The target was a sterol-binding protein from Chloroflexota.

Target sequence: MAEKAANLQEAFEMMAARFNPNAAKGVNAIFQFELSGDDGGKYWIKIADQQMEAHEGEHESPTLTIIATAENYLKLVNGEIAPMTAFMQGKLRVKGNMGEAMKLQSIFGL

Starting binder sequence: DEEINVRINKEDVRFLIEIVKKVMKKKGIKKEEAEKEVREFYKKKKDTEKSRQAKKAMLAIVKIIFTFSEKQLEKFLKLLKALLKELENQ

Computed backbone of the complex, before any changes:
Amino acid sequence: MAEKAANLQEAFEMMAARFNPNAAKGVNAIFQFELSGDDGGKYWIKIADQQMEAHEGEHESPTLTIIATAENYLKLVNGEIAPMTAFMQGKLRVKGNMGEAMKLQSIFGL
Amino acid sequence: DEEINVRINKEDVRFLIEIVKKVMKKKGIKKEEAEKEVREFYKKKKDTEKSRQAKKAMLAIVKIIFTFSEKQLEKFLKLLKALLKELENQ
């Protein structure tokens, strides 16, 4: 299995494969992703009842929104930049509670 | 409070390094004390949107580091020192 995603489809497949239901205990949230640039797109992930579902597009009322270029997000998923470093360098923006956003790190092994 | 959109500068990183060091000490600083130090640090700065966003980001980071293990704190400190070196070379 390749350990690095080459595009957003592979990135979300890897996130689904890394999904940790135990880390998602008590989480009931909709994470919107707004990923700009080449091969970018909008996606959202719902986490509830220790389960996840992923969808392309824009959710009407997400709990929080993660904003980045597709390039930077791929680096993050591939472990090439730490989430906290990306945030501090302005490569990752969060609309909503940062503590909730950090749960993605444990839920998806980032 | 709904969006944190900030680029942390080298002065902010130096301050955060000192906070993390205080957390790691045997008589480590408490969460409430660390939050107070963040507020005092930004109180001395000119009140701009940039400084307000940096303060929000720093408070969020401080809350998160108190959930870190000692090993996670050591890794974060190394990450911060590397980031500071990068910023000082720009």
């Amino acid at each position: 299995m390749a350990e690095k995603a080459a595009n957003l489809q592979e990135a979300f497949e890897m996130m689904a494969a890394r999904f940790n239901p135990n880390a998602a205990k008590g989480v009931n949230a909709i994470f919107q992703f707004e990923l700009s640039g080449d091969d970018g797109g909008k996606y959202w992930i719902k986490i509830a009842d220790q389960q996840m579902e992923a969808h392309e597009g824009e959710h009407e009322s997400p709990t929080l929104t993660i904003i980045a270029t597709a390039e930077n997000y791929l680096k993050l998923v591939n472990g090439e930049i730490a989430p906290m470093t990306a945030f501090m360098q302005g490569k990752l923006r969060v609309k909503g509670n940062m503590g909730e956003a950090m749960k993605l790190q444990s839920i998806f092994g980032l | 409070d709904e969006e944190i959109n900030v680029r942390i500068n080298k002065e902010d990183v130096r301050f955060l390094i000192e906070i993390v060091k205080k957390v790691m000490k045997k008589k480590g600083i408490k969460k409430e004390e660390a939050e107070k130090e963040v507020r005092e640090f930004y109180k001395k700065k000119k009140d701009t949107e940039k400084s307000r966003q940096a303060k929000k980001a720093m408070l969020a980071i401080v809350k998160i580091i108190f959930t870190f293990s000692e090993k996670q704190l050591e890794k974060f400190l190394k990450l911060l020192k590397a980031l500071l070196k990068e910023l000082e070379n720009q």

All structures and effects on binding here were computed, so they are a model's plausible guesses and not measurements.

Trial 1 paired Ile4Val with Leu80Met. The binder's loop residue Ile4 lay against target Phe87 and shared a backbone hydrogen bond with target Val94, while Leu80, in helix 4, rested on target Met88. The variant underperformed the starting design in silico and was dropped. The model could not place it reliably on the target, so there were no new contacts to interpret, and neither mutation could be singled out.

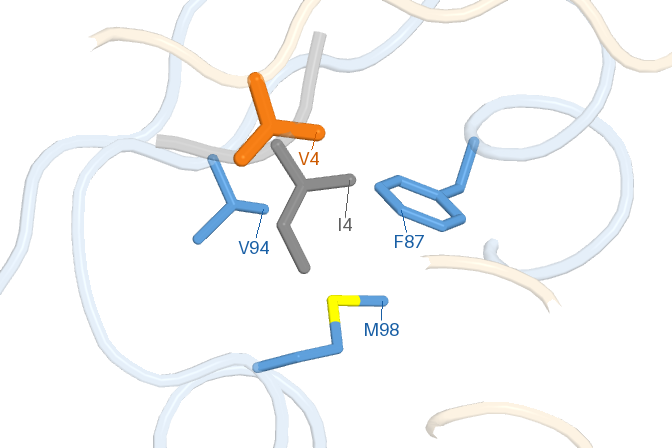
Ile4Val beside target Phe87, Val94 and Met98, with the old side chain in gray, the new one in orange and target residues in blue. The close-ups each come from a single predicted structure, whose polar contacts are dashed; some don't hold up in repeat predictions, and the text doesn't count them.

Trial 2 made Val6Pro in the same binder loop, where valine only grazed target Phe87, Met88 and Gly90. Computed binding went up, and this became the running best. The proline settled against Phe87 and formed a backbone hydrogen bond with Gly90. Because its ring restricts the backbone, proline may have held the loop in a shape suited to both interactions.

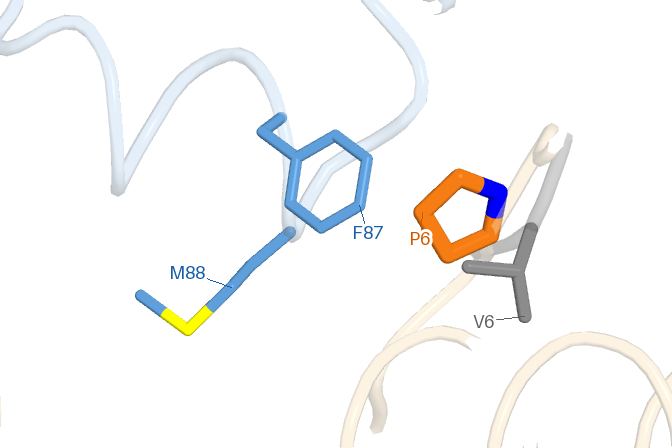
Val6Pro with target Phe87 and Met88.

Trial 3 combined Asp1Ser and Leu79Glu. The binder's Asp1 had faint contact with target Gly96, and Leu79, in helix 4, now only brushed target Ala82, Thr85 and Met88. The pair came out ahead in the prediction, and both mutations were kept. Ser1 stayed at the fringe, near target Lys95 and Gly96, while Glu79 leaned on Ala82. Glutamate may suit an interface edge, where its carbons can touch the target while its charge stays in water, but either mutation could have been responsible.

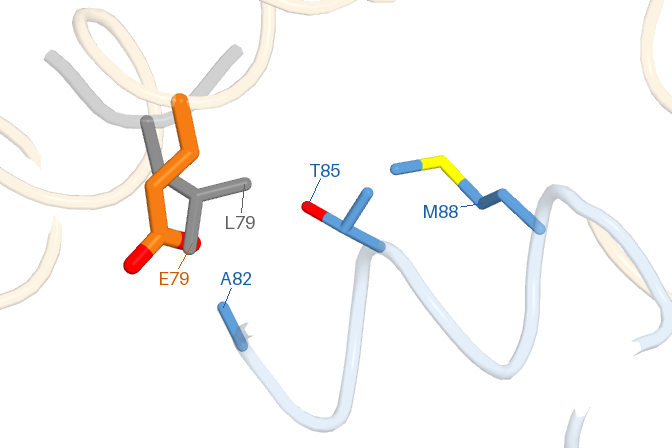
Leu79Glu near target Ala82, Thr85 and Met88.

Trial 4 introduced Asn5Gln and Ala57Val. In the binder, the loop residue Asn5 lay along target Arg93, and Ala57, in helix 3, met target Phe87. By the model, this variant was less likely to bind than the running best. Both new residues kept those partners, but binder Ile61 lost its contact with Phe87. The branched valine may have crowded the ring away from Ile61, although the glutamine could also have contributed.

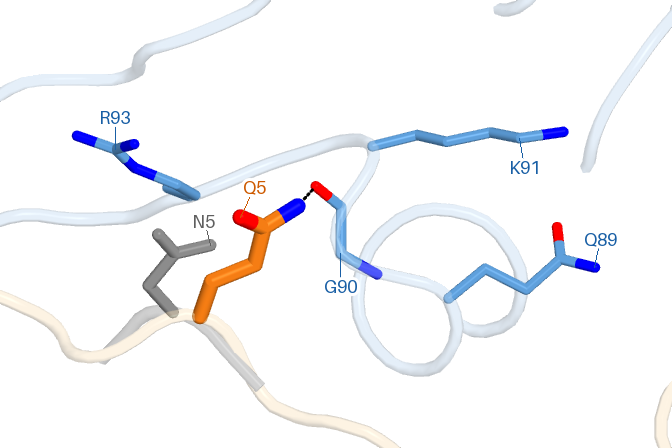
Asn5Gln among target Gln89, Gly90, Lys91 and Arg93.

Trial 5 tested Leu83Val alone, at a position in binder helix 4 that touched target Thr85 and Gln89. Computed binding went down sharply. Valine still met Thr85 but no longer reached Gln89. Both side chains are hydrophobic, so the likely issue was shape: valine is shorter, and its branch next to the backbone is less comfortable in a helix.

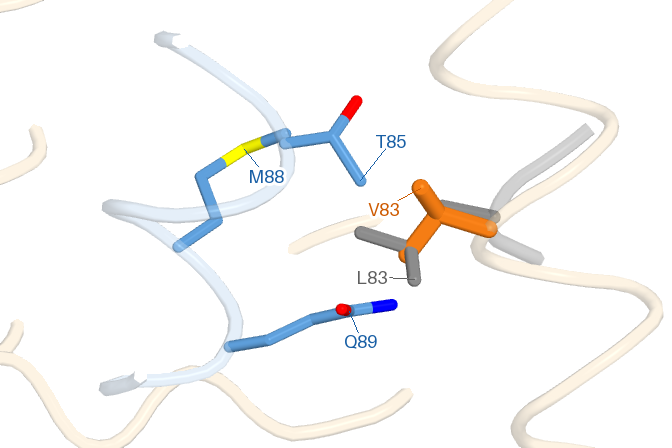
Leu83Val facing target Thr85, Met88 and Gln89.

Trial 6 brought together Glu3Tyr and Leu16Ala. The binder's Glu3 formed a salt bridge with target Arg93 and lay against target Lys95, while Leu16, in helix 1, scarcely reached target Met88. The variant came out behind in the prediction. Tyr3 touched target Ile67 and Lys95, Ala16 remained marginal, and binder Pro6 gained contact with Met88, but the salt bridge was gone. Removing a negative charge beside two basic residues was a plausible cost, though shrinking Leu16 might also have loosened the binder's fold.

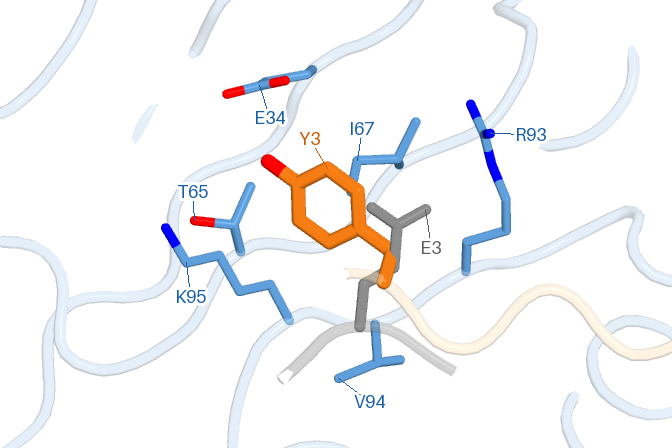
Glu3Tyr with nearby target residues, including Ile67, Arg93 and Lys95.

Trial 7 made Ala57Ile and Phe76His. Binder Ala57 sat against target Phe87, and Phe76, in helix 4, covered target Met84 and Met88. This design underperformed by a wide margin in silico. Ile57 still touched Phe87, but His76 left both methionines and only skimmed target Gln105. New contacts from binder Leu16 to Met88 and binder Phe68 to Met84 did not compensate. Polar histidine was probably a poor partner for this greasy patch, and bulk at position 57 may have added to the loss.

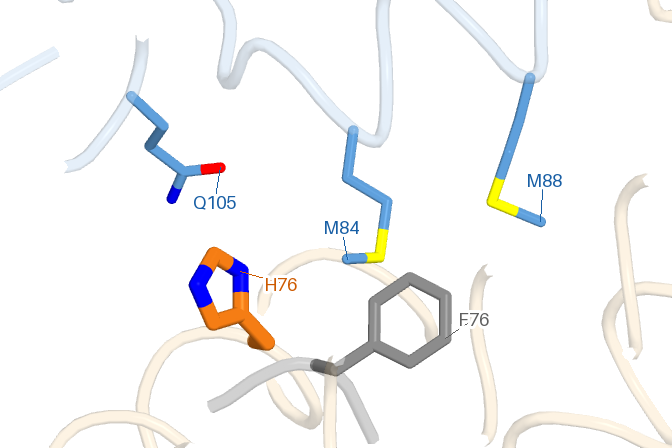
Phe76His alongside target Met84, Met88 and Gln105.

Trial 8 consisted of Ile8Phe. The isoleucine, in the binder's loop, both rested on target Met88 and shared a backbone hydrogen bond with it. Computed binding was essentially unchanged, so the running best kept Ile8. Phenylalanine made the same interactions, suggesting that either large hydrophobic side chain could serve here.

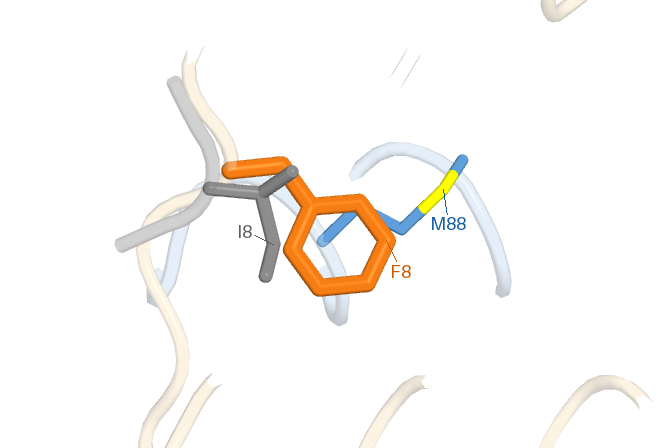
Ile8Phe next to target Met88.

Trial 9 placed Ala60Leu in binder helix 3, where alanine had only a glancing contact with target Met98. The variant came out about level in the prediction and was not carried forward. Leu60 pressed against target Phe87 and Met98, binder Ile4 also reached Met98, and binder Lys63 met target Met102. These added contacts did not explain the flat result.

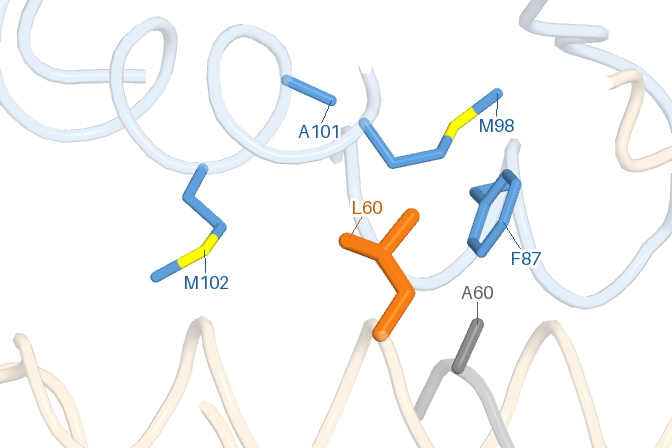
Ala60Leu amid target Phe87, Met98, Ala101 and Met102.

Trial 10 combined Ser1Tyr and Glu79Met. The binder's Ser1 hovered near target Lys95 and Gly96, and its Glu79 rested on target Ala82. By the model, the variant was far less likely to bind. Tyr1 found no stable partner, and Met79 shifted to target Met84 and Thr85. Binder Ile4 lost its backbone hydrogen bond to target Val94, and binder Phe76 came off target Met88. Either mutation may have pulled the interface out of alignment.

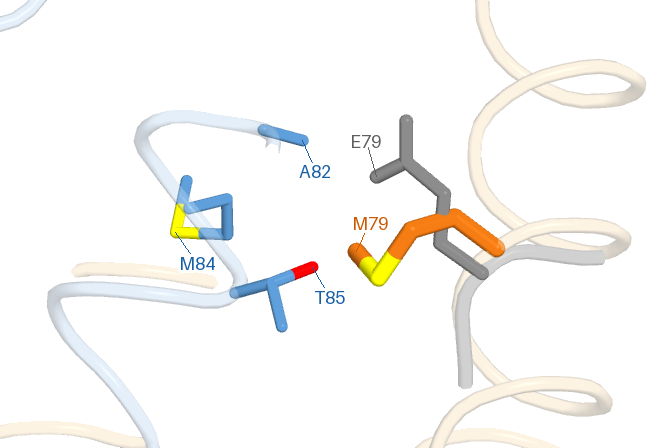
Glu79Met with target Ala82, Met84 and Thr85.

Trial 11 tested Ile61Thr alone. From binder helix 3, isoleucine spanned target Met84, Phe87 and Met88. Computed binding went down. Threonine retained only Met84, and a new hydrogen bond from binder Lys75 to the backbone of target Leu110 did not make up the difference. A smaller side chain bearing a hydroxyl probably covered this hydrophobic face of the target helix less well.

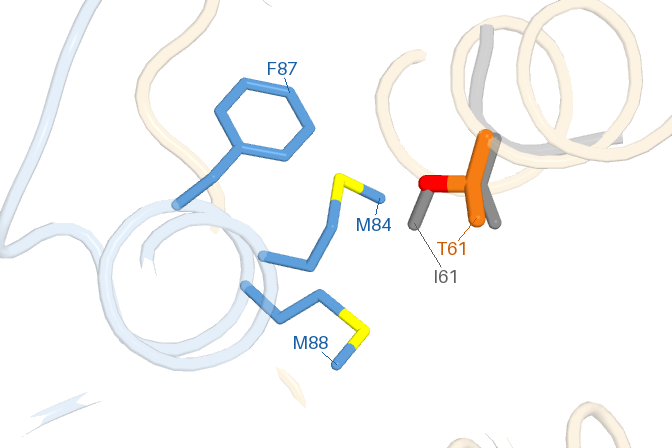
Ile61Thr opposite target Met84, Phe87 and Met88.

Trial 12 joined Ile8Phe with Ala57Gly. Binder Ile8 held target Met88 through side chain and backbone, and binder Ala57 touched target Phe87. The pair outperformed the running best in silico and replaced it. Phe8 preserved the interactions with Met88, Gly57 had little contact with Phe87, and binder Glu3 settled against target Arg93. Since Ile8Phe alone had been neutral, the gain appeared to need the glycine, by itself or together with Phe8. Removing the methyl group may have given Phe87 more room.

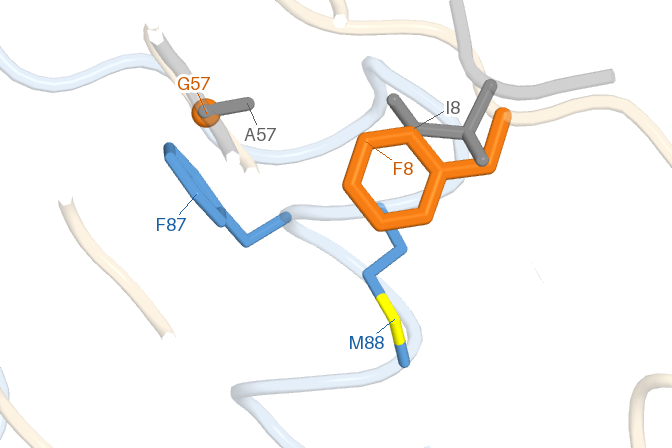
Ile8Phe and Ala57Gly with target Phe87 and Met88.

Trial 13 made Leu16Phe and Gly57Ile, at binder positions that only brushed target Met88 and Phe87, respectively. The variant came out far behind in the prediction. Both larger residues now pressed on those partners, and binder Glu86 formed a hydrogen bond with target Gln89, but binder Pro6 lost its backbone bond to target Gly90. The added bulk may have displaced the loop. Every variant with valine or isoleucine at position 57 had fallen behind, though each carried a second mutation.

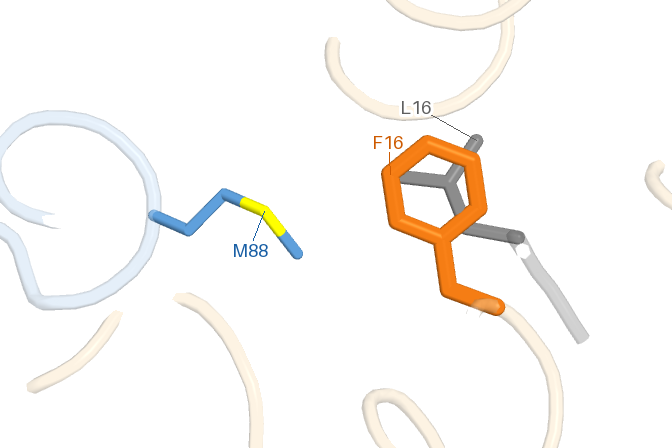
Leu16Phe beside target Met88.

Trial 14 paired Asn5Tyr with Ala60Leu. In the running best, Asn5 lay against target Arg93 and Ala60 against target Met98. The model rated this variant more likely to bind, and both mutations were carried forward. Tyr5 stayed on Arg93, while Leu60 bridged target Phe87 and Met98. Binder Glu2 gained a backbone hydrogen bond with target Gly96, and binder Ile4 and Lys63 reached target Met98 and Met102, respectively, although binder Ile64 left target Met98 and Gly99. Tyrosine's ring may have offered arginine a broader surface. Ala60Leu had been neutral before Phe8 and Gly57 were present, but it could have mattered in this setting.

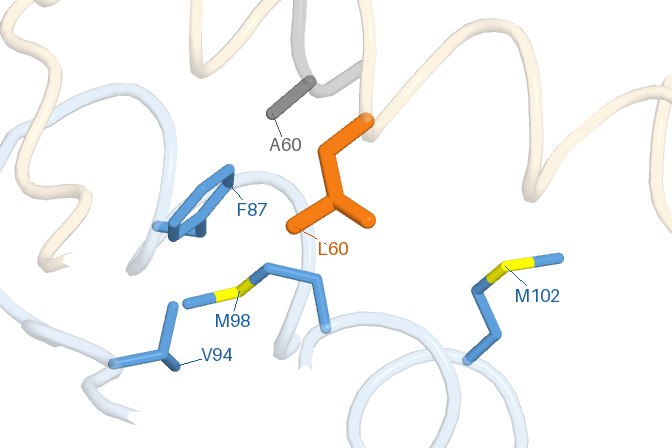
Ala60Leu near target Phe87, Val94, Met98 and Met102.

Trial 15 introduced Phe8Ile and Phe76Gln. The binder's Phe8 engaged target Met88, and its Phe76 lay across target Met84 and Met88. Computed binding dropped steeply. Ile8 kept both the packing and the backbone bond, but Gln76 touched only Met84, and binder Leu83 lost target Gln89. Because isoleucine and phenylalanine had earlier been interchangeable at position 8, the polar replacement at position 76 was the likelier cause.

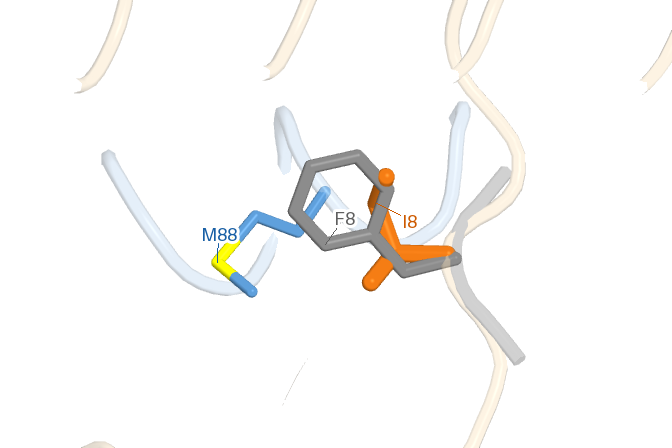
Phe8Ile with target Met88.

Trial 16 combined Ile61Thr and Leu80Asp. Binder Ile61 contacted target Met84, Phe87 and Met88, and binder Leu80 also bore on Met88. The variant greatly underperformed in silico. No dependable bound arrangement emerged, so its contacts could not be read. Thr61 had already been unfavorable alone, and placing aspartate's charge against a methionine probably added a penalty for shedding water.

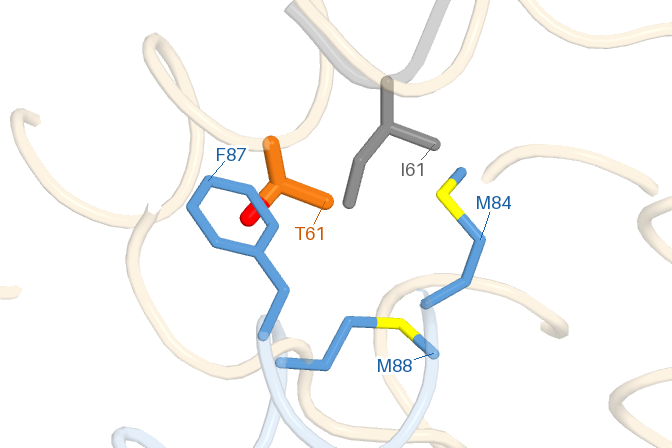
Ile61Thr with target Met84, Phe87 and Met88, shown by superimposing the variant on the earlier design's pose.

Trial 17 made Leu60Met and Phe76Tyr. Binder Leu60 touched target Phe87 and Met98, and binder Phe76 touched target Met84 and Met88. This pair came out behind in the prediction. Both replacements kept their partners, yet binder Glu2 lost its backbone bond to target Gly96, and binder Glu3 and Lys63 no longer nestled against target Arg93 and Met102, respectively. Methionine's flexibility or tyrosine's hydroxyl may have shifted the fit, but the local contacts offered no explanation.

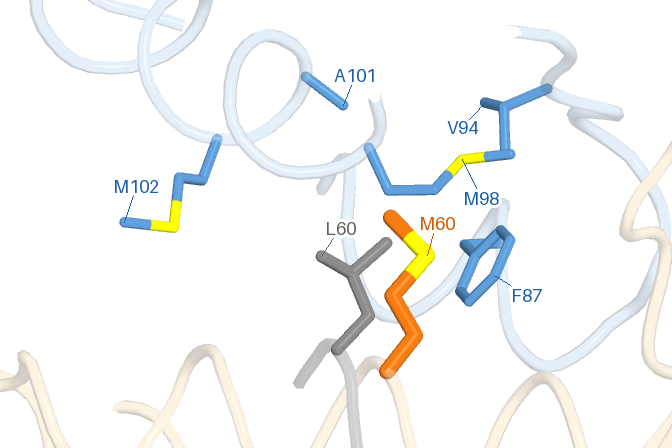
Leu60Met among target Phe87, Val94, Met98, Ala101 and Met102.

Trial 18 tested Phe68Ile with Leu83Lys. The binder's loop residue Phe68 lay on target Gln105, and its Leu83 now reached target Thr85, Met88 and Gln89. Binding became less likely, by the model. Ile68 only grazed target Met84 and Gln105, and Lys83 kept just Gln89. Packing was also lost between binder Glu3 and target Arg93, and between binder Ile61 and target Met84. The smaller residue at 68 and the charge at 83 could each have thinned the hydrophobic cover.

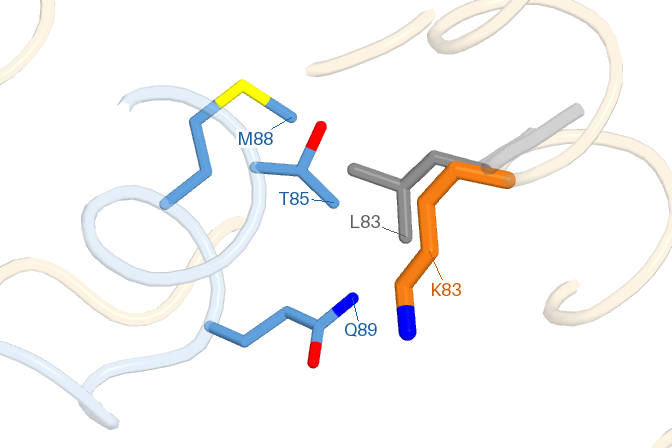
Leu83Lys facing target Thr85, Met88 and Gln89.

Trial 19 made Ile4Leu, where the binder's isoleucine touched target Phe87 and Met98 and shared a backbone hydrogen bond with target Val94. Computed binding held roughly steady, and the running best retained Ile4. Leucine preserved these interactions and also leaned on Val94. Its matching size and hydrophobic character probably made it an even exchange.

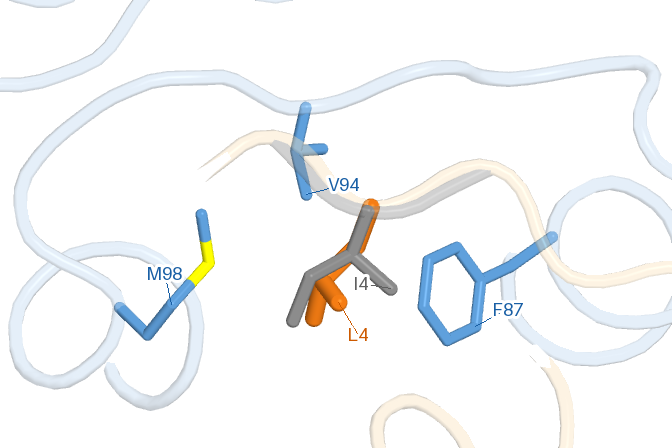
Ile4Leu beside target Phe87, Val94 and Met98.

The best design overall came from trial 14 and stood far ahead of the start in the prediction, with a confidently modelled interface. It carried Asp1Ser, Asn5Tyr, Val6Pro, Ile8Phe, Ala57Gly, Ala60Leu and Leu79Glu.

Final binder sequence: SEEIYPRFNKEDVRFLIEIVKKVMKKKGIKKEEAEKEVREFYKKKKDTEKSRQAKKGMLLIVKIIFTFSEKQLEKFLKELKALLKELENQ

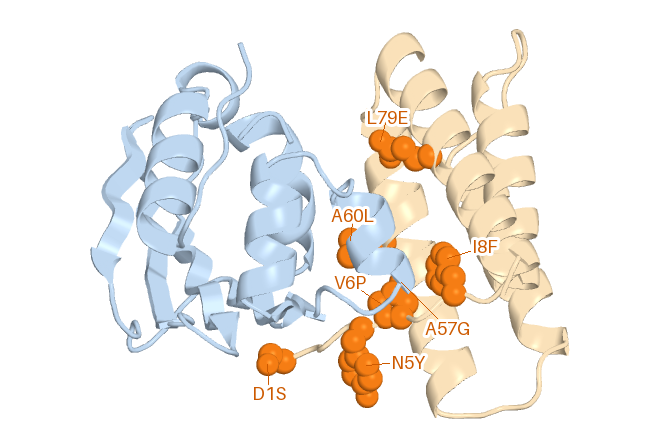
The whole final complex, with the target in pale blue, the binder in pale orange and side chains that differ from the start as orange spheres.

Above all, the predictions favored hydrophobic cover over the target's Met84, Phe87 and Met88. The binder supplied it with Ile61, Phe76, Leu80 and Leu83, while its Leu60 and Ile64 extended the surface toward target Met98 and Met102. Single mutations argued against a smaller polar residue at binder position 61 or a shorter one at 83. Paired mutations suggested avoiding polar or charged groups at 76, 80 and 83, and bulky branched residues at 57, where the best design had glycine.

The predictions also favored a binder loop fastened by backbone hydrogen bonds to target Met88, Gly90, Val94 and Gly96. That loop did best with proline at 6, isoleucine or leucine at 4, and a large hydrophobic residue at 8. With less certainty, since these positions were only changed in pairs, the favored edge of the interface had binder Glu3 and Tyr5 against target Arg93, and binder Glu79 beside target Ala82.